# Fitting an antibody to a mixed hydrophobic and charged surface

A surface that places exposed leucines beside charged side chains sets a binder two tasks. It must cover the nonpolar patch closely, and it must supply partners for any charged groups that it shields from water. The target here, an HPr domain-containing protein from Eubacteriales, presented such a site, largely on helices, and the binder was an antibody Fv. All structures and outcomes described were computed predictions, untested by experiment.

Target sequence: MSEVKVMFNTLEDIRKYLRALDSFNGDLDLQYESQIVDGKSLLGILSLGIGKLLNLKLHYGNPDELMEKIGFCCCR

Starting antibody: VH: QVQLVQSGAEVKKPGASVKVSCKAFGYTLTSGLIHWVRQAPGQGLEWVGWIFPKSGYTKYAQKFQGRVTMTRDTSISTAYMELSRLRSDDTAVYYCARGIETSRGTSYDVWGQGTMVTVSS VL: DIQMTQSPSSVSASVGDRVTIACRASQDIRKGLNWYQQRPGKAPQLLIYAASSLLSGVPSRFSGSGSGTDFTLTINSLQPEDFATYYCQQGYEAPMTFGGGTKLEIK

Folding the sequences together gives this model.
Amino acid sequence: MSEVKVMFNTLEDIRKYLRALDSFNGDLDLQYESQIVDGKSLLGILSLGIGKLLNLKLHYGNPDELMEKIGFCCCR
Amino acid sequence: QVQLVQSGAEVKKPGASVKVSCKAFGYTLTSGLIHWVRQAPGQGLEWVGWIFPKSGYTKYAQKFQGRVTMTRDTSISTAYMELSRLRSDDTAVYYCARGIETSRGTSYDVWGQGTMVTVSS
Amino acid sequence: DIQMTQSPSSVSASVGDRVTIACRASQDIRKGLNWYQQRPGKAPQLLIYAASSLLSGVPSRFSGSGSGTDFTLTINSLQPEDFATYYCQQGYEAPMTFGGGTKLEIK
Repeated sequence: MSEVKVMFNTLEDIRKYLRALDSFNGDLDLQYESQIVDGKSLLGILSLGIGKLLNLKLHYGNPDELMEKIGFCCCR
Repeated sequence: QVQLVQSGAEVKKPGASVKVSCKAFGYTLTSGLIHWVRQAPGQGLEWVGWIFPKSGYTKYAQKFQGRVTMTRDTSISTAYMELSRLRSDDTAVYYCARGIETSRGTSYDVWGQGTMVTVSS
Repeated sequence: DIQMTQSPSSVSASVGDRVTIACRASQDIRKGLNWYQQRPGKAPQLLIYAASSLLSGVPSRFSGSGSGTDFTLTINSLQPEDFATYYCQQGYEAPMTFGGGTKLEIK
């Protein structure tokens, strides 16, 4: 399971990310420090924080498909 | 049973500030966003901004940036909107509304009753 | 900003009529469109969200359709209690914007 870092600067960024995942057949979490939320929960992600570097953890799904859909919010 | 109850009507002079309250009943204030929307007499609806009461994060319409401040006190289940440097074209009914947030967008399923703010010399 | 254009601005109709109201977005908002009813002196009330989803408790004579930029609210078999002003609203991206409204008057 590869580690992916993402960042959202606005609620609209979170929505764009979620829209990109509408057709993604997979299960994933987002983590900031000790807090973990469903990676498909808009308000969950917002409560982790705007402008924060988040870890994305993929439990199921094709990682290449994931990166194609969400590369726009990925960080180094 | 879900309800948003706002503070009463205000009459202000140009240059003053107004702070409108919005108290939530029947649900947990921190579970969603509170949006503020205004309506000038005989006119349509205009979005002012939102606050996420859990975090205190806000987003304001550009038109109000620098004049509006949205806050909350979660201990009394209340959100606030303060508008400063009032001018006559700020005369409107100000509504708070609960936002239902999905990837498809925002809708407003519960509205406060509105607070009339009149700005006159 | 996404501009919402609503038409007509007013309509006069009889009880039992079918009424349609149009809403156009200046750019693609997918299904991020909502419809509200506002009675005089009252707050708006949500009728339809996500373009076509009817809020629980709203009569089935109300329906919504559309996607992208063109949306329609339809009231089948108009009732006396339906006289009000109707607004569309895009919730797709901030700033949230509303149509100019359609005042429905019962003959």

Residues are numbered sequentially along each chain, rather than by an antibody convention. Each step was compared with the baseline, meaning the best design up to that point.

## Step 1: heavy L33D

Heavy Leu33, in CDR-H1, only grazed target Leu11, Leu43 and Leu46. Its change to aspartate was disfavored by the calculation, and leucine stayed. The variant could not be placed reliably on the target, but a carboxylate would probably be poorly solvated among these leucines.

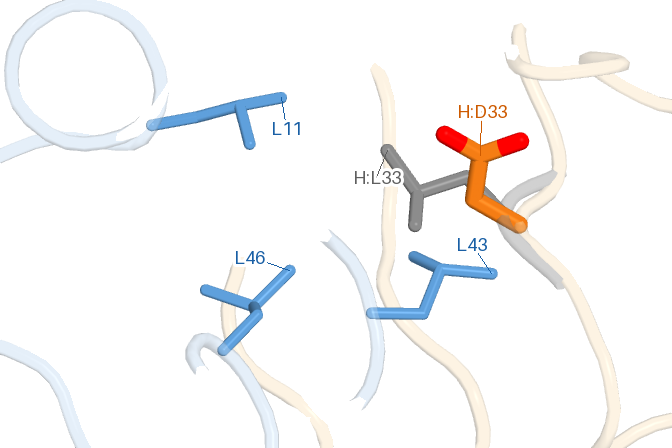
Heavy L33D laid onto the earlier design's pose, with the old side chain gray, the new one orange and target Leu11, Leu43 and Leu46 blue. Only one of the repeated predictions is pictured each time, with dashes for its possible hydrogen bonds; the description keeps to bonds found in a majority of the models.

## Step 2: light M96Y

Tyrosine replaced light Met96, a CDR-L3 residue in marginal contact with target Arg15. The calculation favored the change, which entered the baseline. Tyr96 hydrogen-bonded to target Glu12 and Arg15, suggesting that its hydroxyl suited this charged spot better than methionine did. Among other shifts, heavy Gly105 gained a backbone hydrogen bond to target Arg15, while light Tyr92 lost its bond to target Arg19.

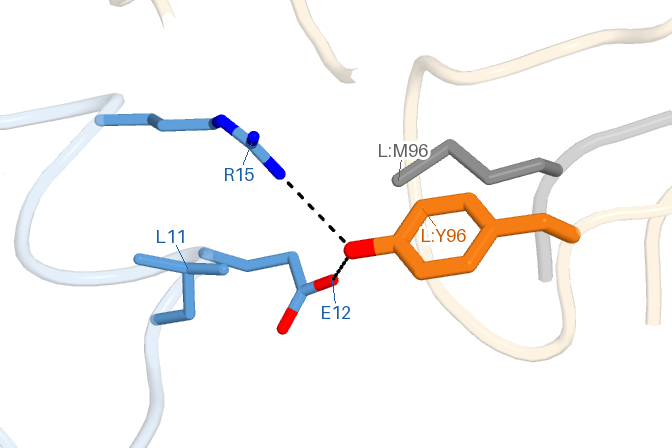
Light M96Y beside target Leu11, Glu12 and Arg15.

## Step 3: heavy E101M

In CDR-H3, heavy Glu101 formed a salt bridge with target Arg15 and lay against target Leu43. Methionine in its place was expected to hurt greatly and was not kept. No dependable pose emerged. The likely cost was the salt bridge, which a neutral side chain cannot form.

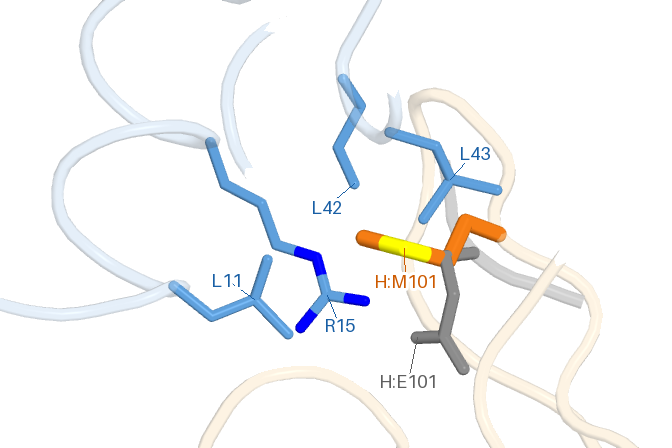
Heavy E101M laid onto the earlier design's pose, near target Leu11, Arg15, Leu42 and Leu43.

## Step 4: heavy S103L

Heavy Ser103 touched target Leu18 and made a backbone hydrogen bond to target Arg19. The change to leucine was expected to help and was carried forward. Leu103 preserved those interactions and also rested against Arg19, although heavy Glu101 lost contact with target Leu43. A longer side chain probably made better use of the nonpolar stem of the arginine.

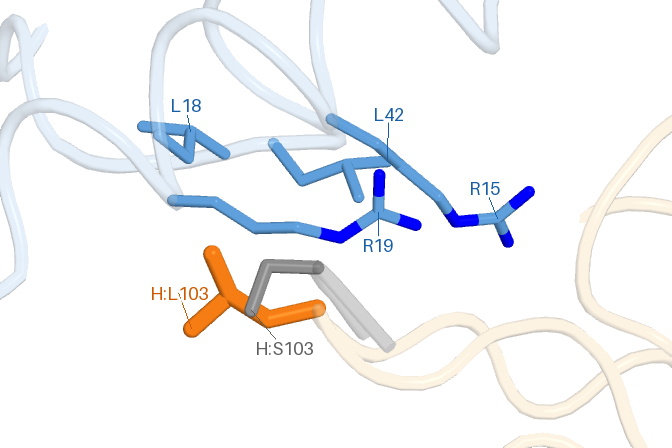
Heavy S103L with target Arg15, Leu18, Arg19 and Leu42.

## Step 5: heavy E101K

Heavy Glu101, still paired with target Arg15, was changed to lysine. The calculation strongly disfavored this variant, so the baseline stood. Its binding geometry was uncertain. Lysine may have repelled Arg15, but because neutral methionine also fared badly, loss of the carboxylate was the simplest shared explanation.

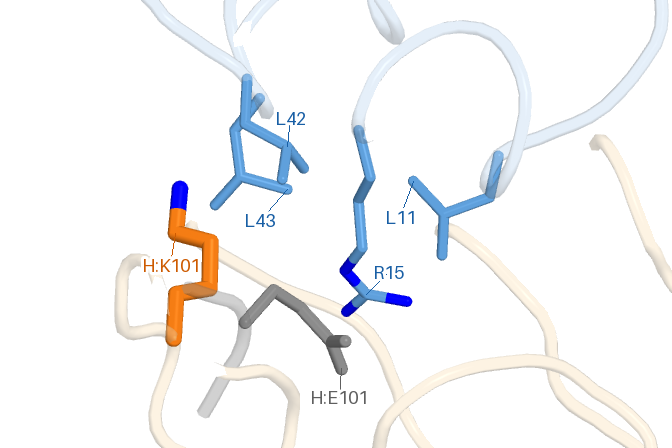
Heavy E101K laid onto the earlier design's pose, near target Leu11, Arg15, Leu42 and Leu43.

## Step 6: heavy Y57L

Heavy Tyr57, in CDR-H2, had touched target Gly49 and Ile50 at the start but held no consistent contact in the current baseline. Leucine here was favored by the calculation and adopted. It settled against target Leu46 and Ile50, apparently fitting this aliphatic patch better than the long, flat tyrosine.

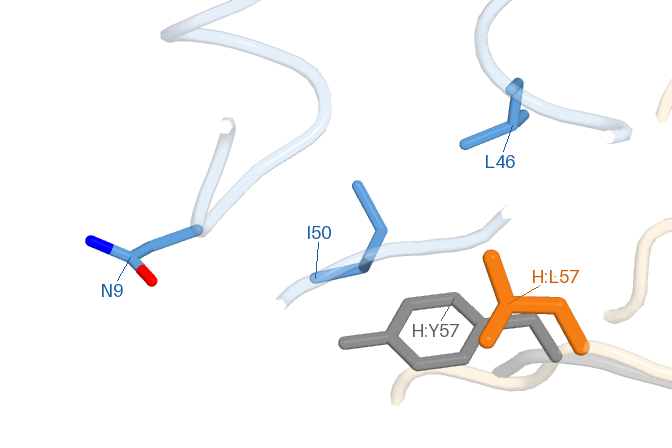
Heavy Y57L beside target Asn9, Leu46 and Ile50.

## Step 7: light R30W

Tryptophan replaced light Arg30 of CDR-L1, whose positive charge lay near that of target Arg19. The calculation was essentially indifferent, and arginine remained. Trp30 leaned on Arg19 and light Tyr92 recovered its backbone bond to that residue, while light Glu93 lost contact with target Glu12. The contacts did not explain why relieving an apparent repulsion brought no benefit.

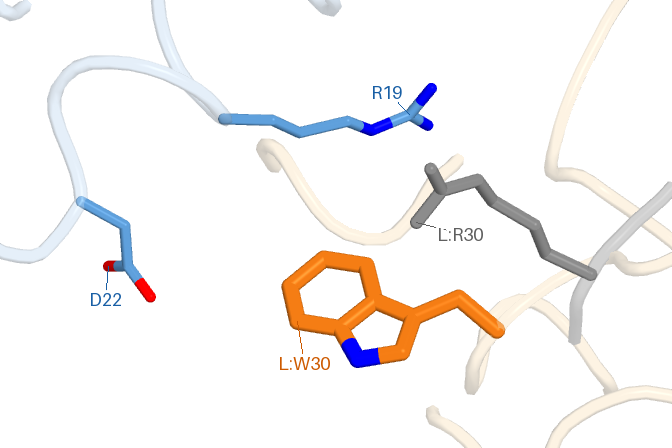
Light R30W near target Arg19 and Asp22.

## Step 8: heavy F52I

The ring of heavy Phe52, in CDR-H2, covered target Leu43, Leu46 and Ser47. Exchanging it for isoleucine was expected to hurt severely, and phenylalanine was retained. The variant had no trustworthy pose. Hydrophobicity alone seemed insufficient, perhaps because a compact, branched side chain could not span the same surface.

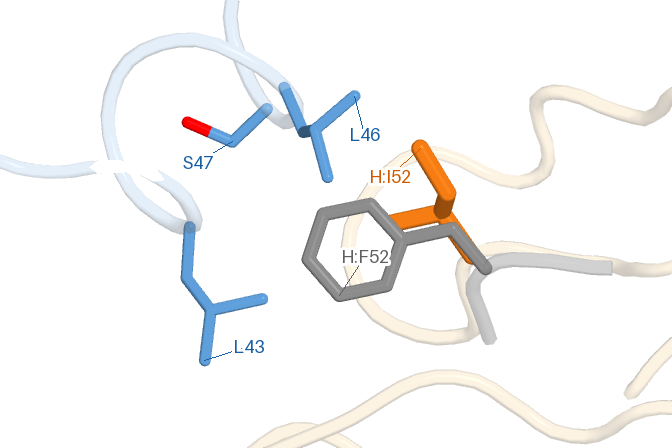
Heavy F52I with target Leu43, Leu46 and Ser47.

## Step 9: heavy L57V

Heavy Leu57, which rested on target Leu46 and Ile50, was changed to valine. This was disfavored by the calculation, leaving leucine in the baseline. Val57 merely brushed target Leu46, Gly49 and Ile50, although heavy Ser55 gained contact with target Ser47. Valine was probably too short to fill the space.

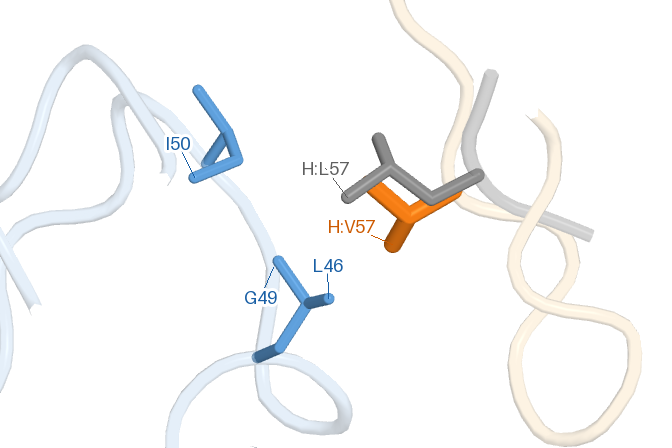
Heavy L57V beside target Leu46, Gly49 and Ile50.

## Step 10: heavy L33F

Phenylalanine replaced heavy Leu33, then in glancing contact with target Leu11 and Leu46. The change was strongly disfavored and was dropped. No reliable complex was predicted, but the ring may have crowded the interface or neighboring loops. Together with the aspartate result, this suggested a position suited to a nonpolar residue of moderate size.

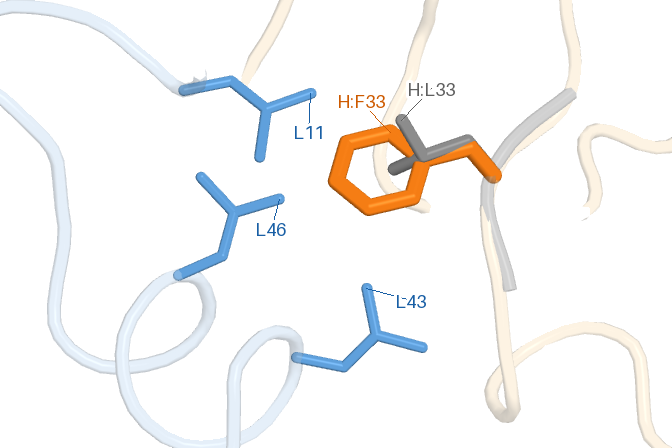
Heavy L33F laid onto the earlier design's pose, near target Leu11, Leu43 and Leu46.

## Step 11: light A94L

Light Ala94, in CDR-L3, made a backbone hydrogen bond to target Glu12. Leucine at this position was expected to hurt, so alanine stayed. Leu94 pressed against Glu12, but the hydrogen bond was gone. The extra bulk may have shifted the loop, since neighboring light Glu93 also lost touch with that target residue.

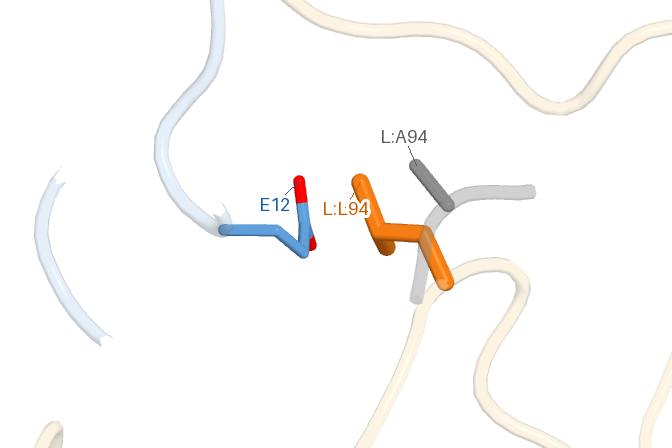
Light A94L beside target Glu12.

## Step 12: heavy W50Q

Heavy Trp50 of CDR-H2, which lay against target Leu11 and Leu46, was changed to glutamine. The calculation disfavored this by a wide margin, and the baseline was unchanged. Gln50 scarcely reached Leu11, and heavy Gly105 lost its backbone bond to target Arg15. Contacts gained elsewhere apparently could not make up for removing a broad nonpolar surface from the leucines.

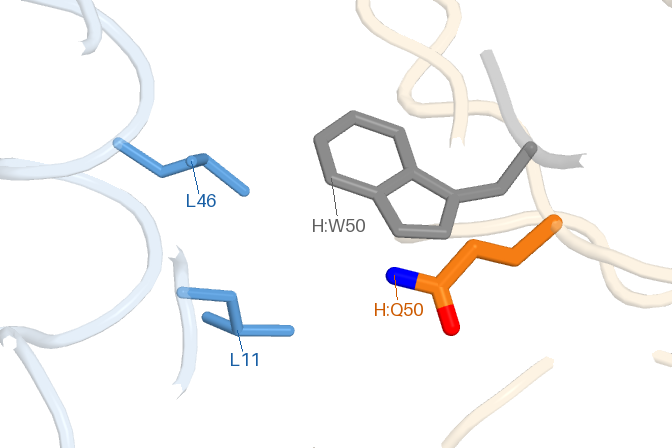
Heavy W50Q with target Leu11 and Leu46.

## Step 13: light A94R

Arginine replaced light Ala94, the backbone partner of target Glu12. The change was expected to hurt and was set aside. Arg94 nevertheless kept the hydrogen bond and added a salt bridge to Glu12, so the contacts did not account for the outcome. With leucine also disfavored, a preference for a small residue was plausible.

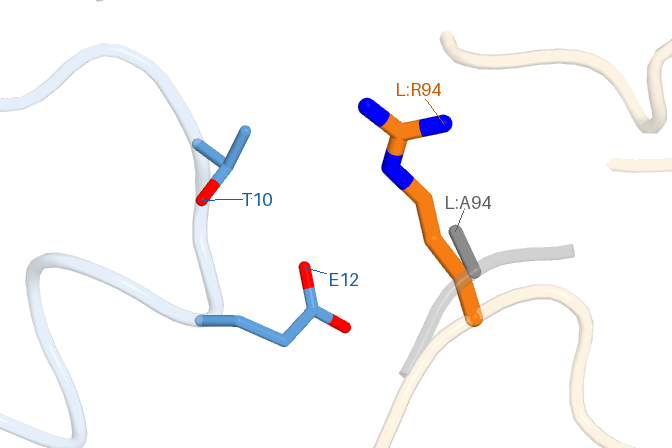
Light A94R near target Thr10 and Glu12.

## Step 14: heavy L103E

Heavy Leu103 lay against target Leu18 and Arg19, with a backbone hydrogen bond to the latter. Its change to glutamate was favored by the calculation and joined the baseline. Glu103 kept these contacts, despite approaching the like charge of target Asp22. Heavy Glu101 now touched target Leu42, and light Tyr96 regained a hydrogen bond to target Arg15 that had lapsed, while heavy Thr106 lost its own.

Glutamate may have preserved the reach of leucine while complementing the nearby target arginines, although it formed no salt bridge.

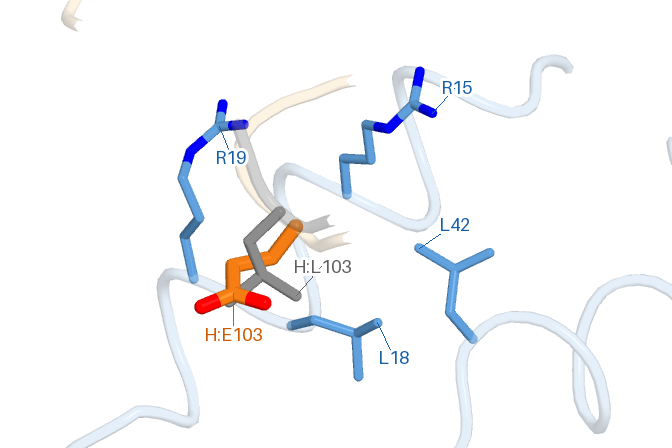
Heavy L103E with target Arg15, Leu18, Arg19 and Leu42.

## Step 15: heavy T102Y

Heavy Thr102 made a backbone hydrogen bond to target Arg15. Tyrosine here was expected to hurt greatly and was not adopted. Tyr102 found no lasting contact, heavy Glu103 lost its hold on target Arg19, and heavy Leu57 left target Ile50. The large ring probably displaced CDR-H3, at a cost that a new salt bridge from heavy Arg104 to target Asp22 did not repay.

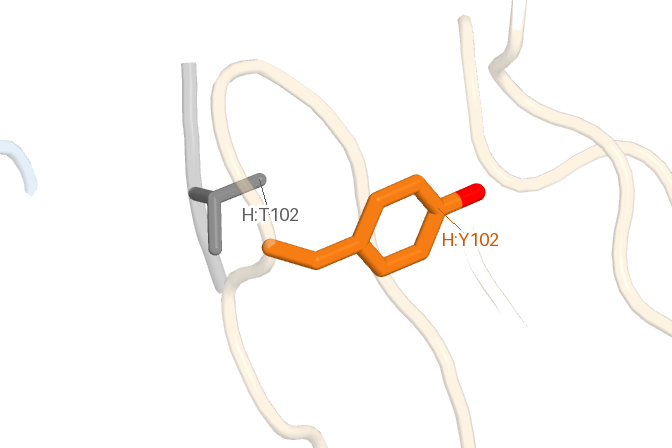
Heavy T102Y, with the old binder laid onto the new pose and no target residue close enough to be drawn.

## The resulting design

The best design was that of step 14, which differed from the start by heavy Y57L + heavy S103E + light M96Y. The calculation favored it strongly over the starting antibody, and its interface was predicted with confidence.

Final antibody: VH: QVQLVQSGAEVKKPGASVKVSCKAFGYTLTSGLIHWVRQAPGQGLEWVGWIFPKSGLTKYAQKFQGRVTMTRDTSISTAYMELSRLRSDDTAVYYCARGIETERGTSYDVWGQGTMVTVSS VL: DIQMTQSPSSVSASVGDRVTIACRASQDIRKGLNWYQQRPGKAPQLLIYAASSLLSGVPSRFSGSGSGTDFTLTINSLQPEDFATYYCQQGYEAPYTFGGGTKLEIK

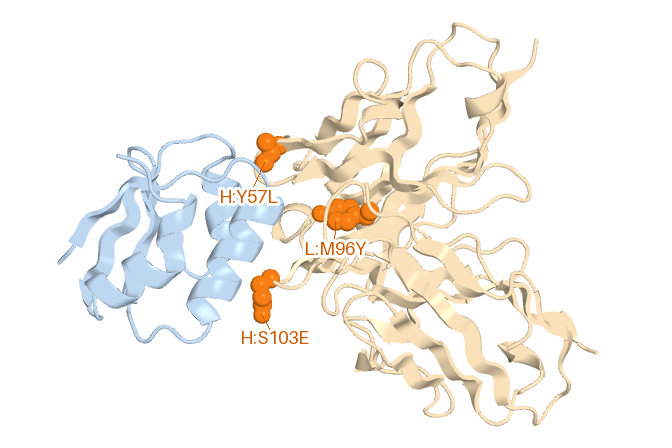
The whole final complex, with the target pale blue, the antibody pale orange and the side chains that differ from the start as orange spheres.

## What this target wants from a binder

Over the hydrophobic patch of target Leu11, Leu43, Leu46 and Ile50, the predictions favored nonpolar side chains of particular shapes. These were aromatic rings at heavy 50 and 52, and leucine at heavy 33 and 57.

On the charged side, they favored glutamate at heavy 101 to pair with target Arg15, and tyrosine at light 96 to hydrogen-bond with target Glu12 and Arg15. Heavy 103 did best with a side chain long enough to lie along target Leu18 and Arg19, with glutamate ahead of leucine. Where the contact was a backbone hydrogen bond alone, at heavy Thr102 and light Ala94, the existing small residues were preferred.

The predictions argued most strongly against removing the acid at heavy 101, giving up either aromatic ring at heavy 50 or 52, or introducing a ring at heavy 33 or 102. They also disfavored aspartate at heavy 33, shortening heavy 57 to valine, and enlarging light 94, even when the larger residue offered a salt bridge.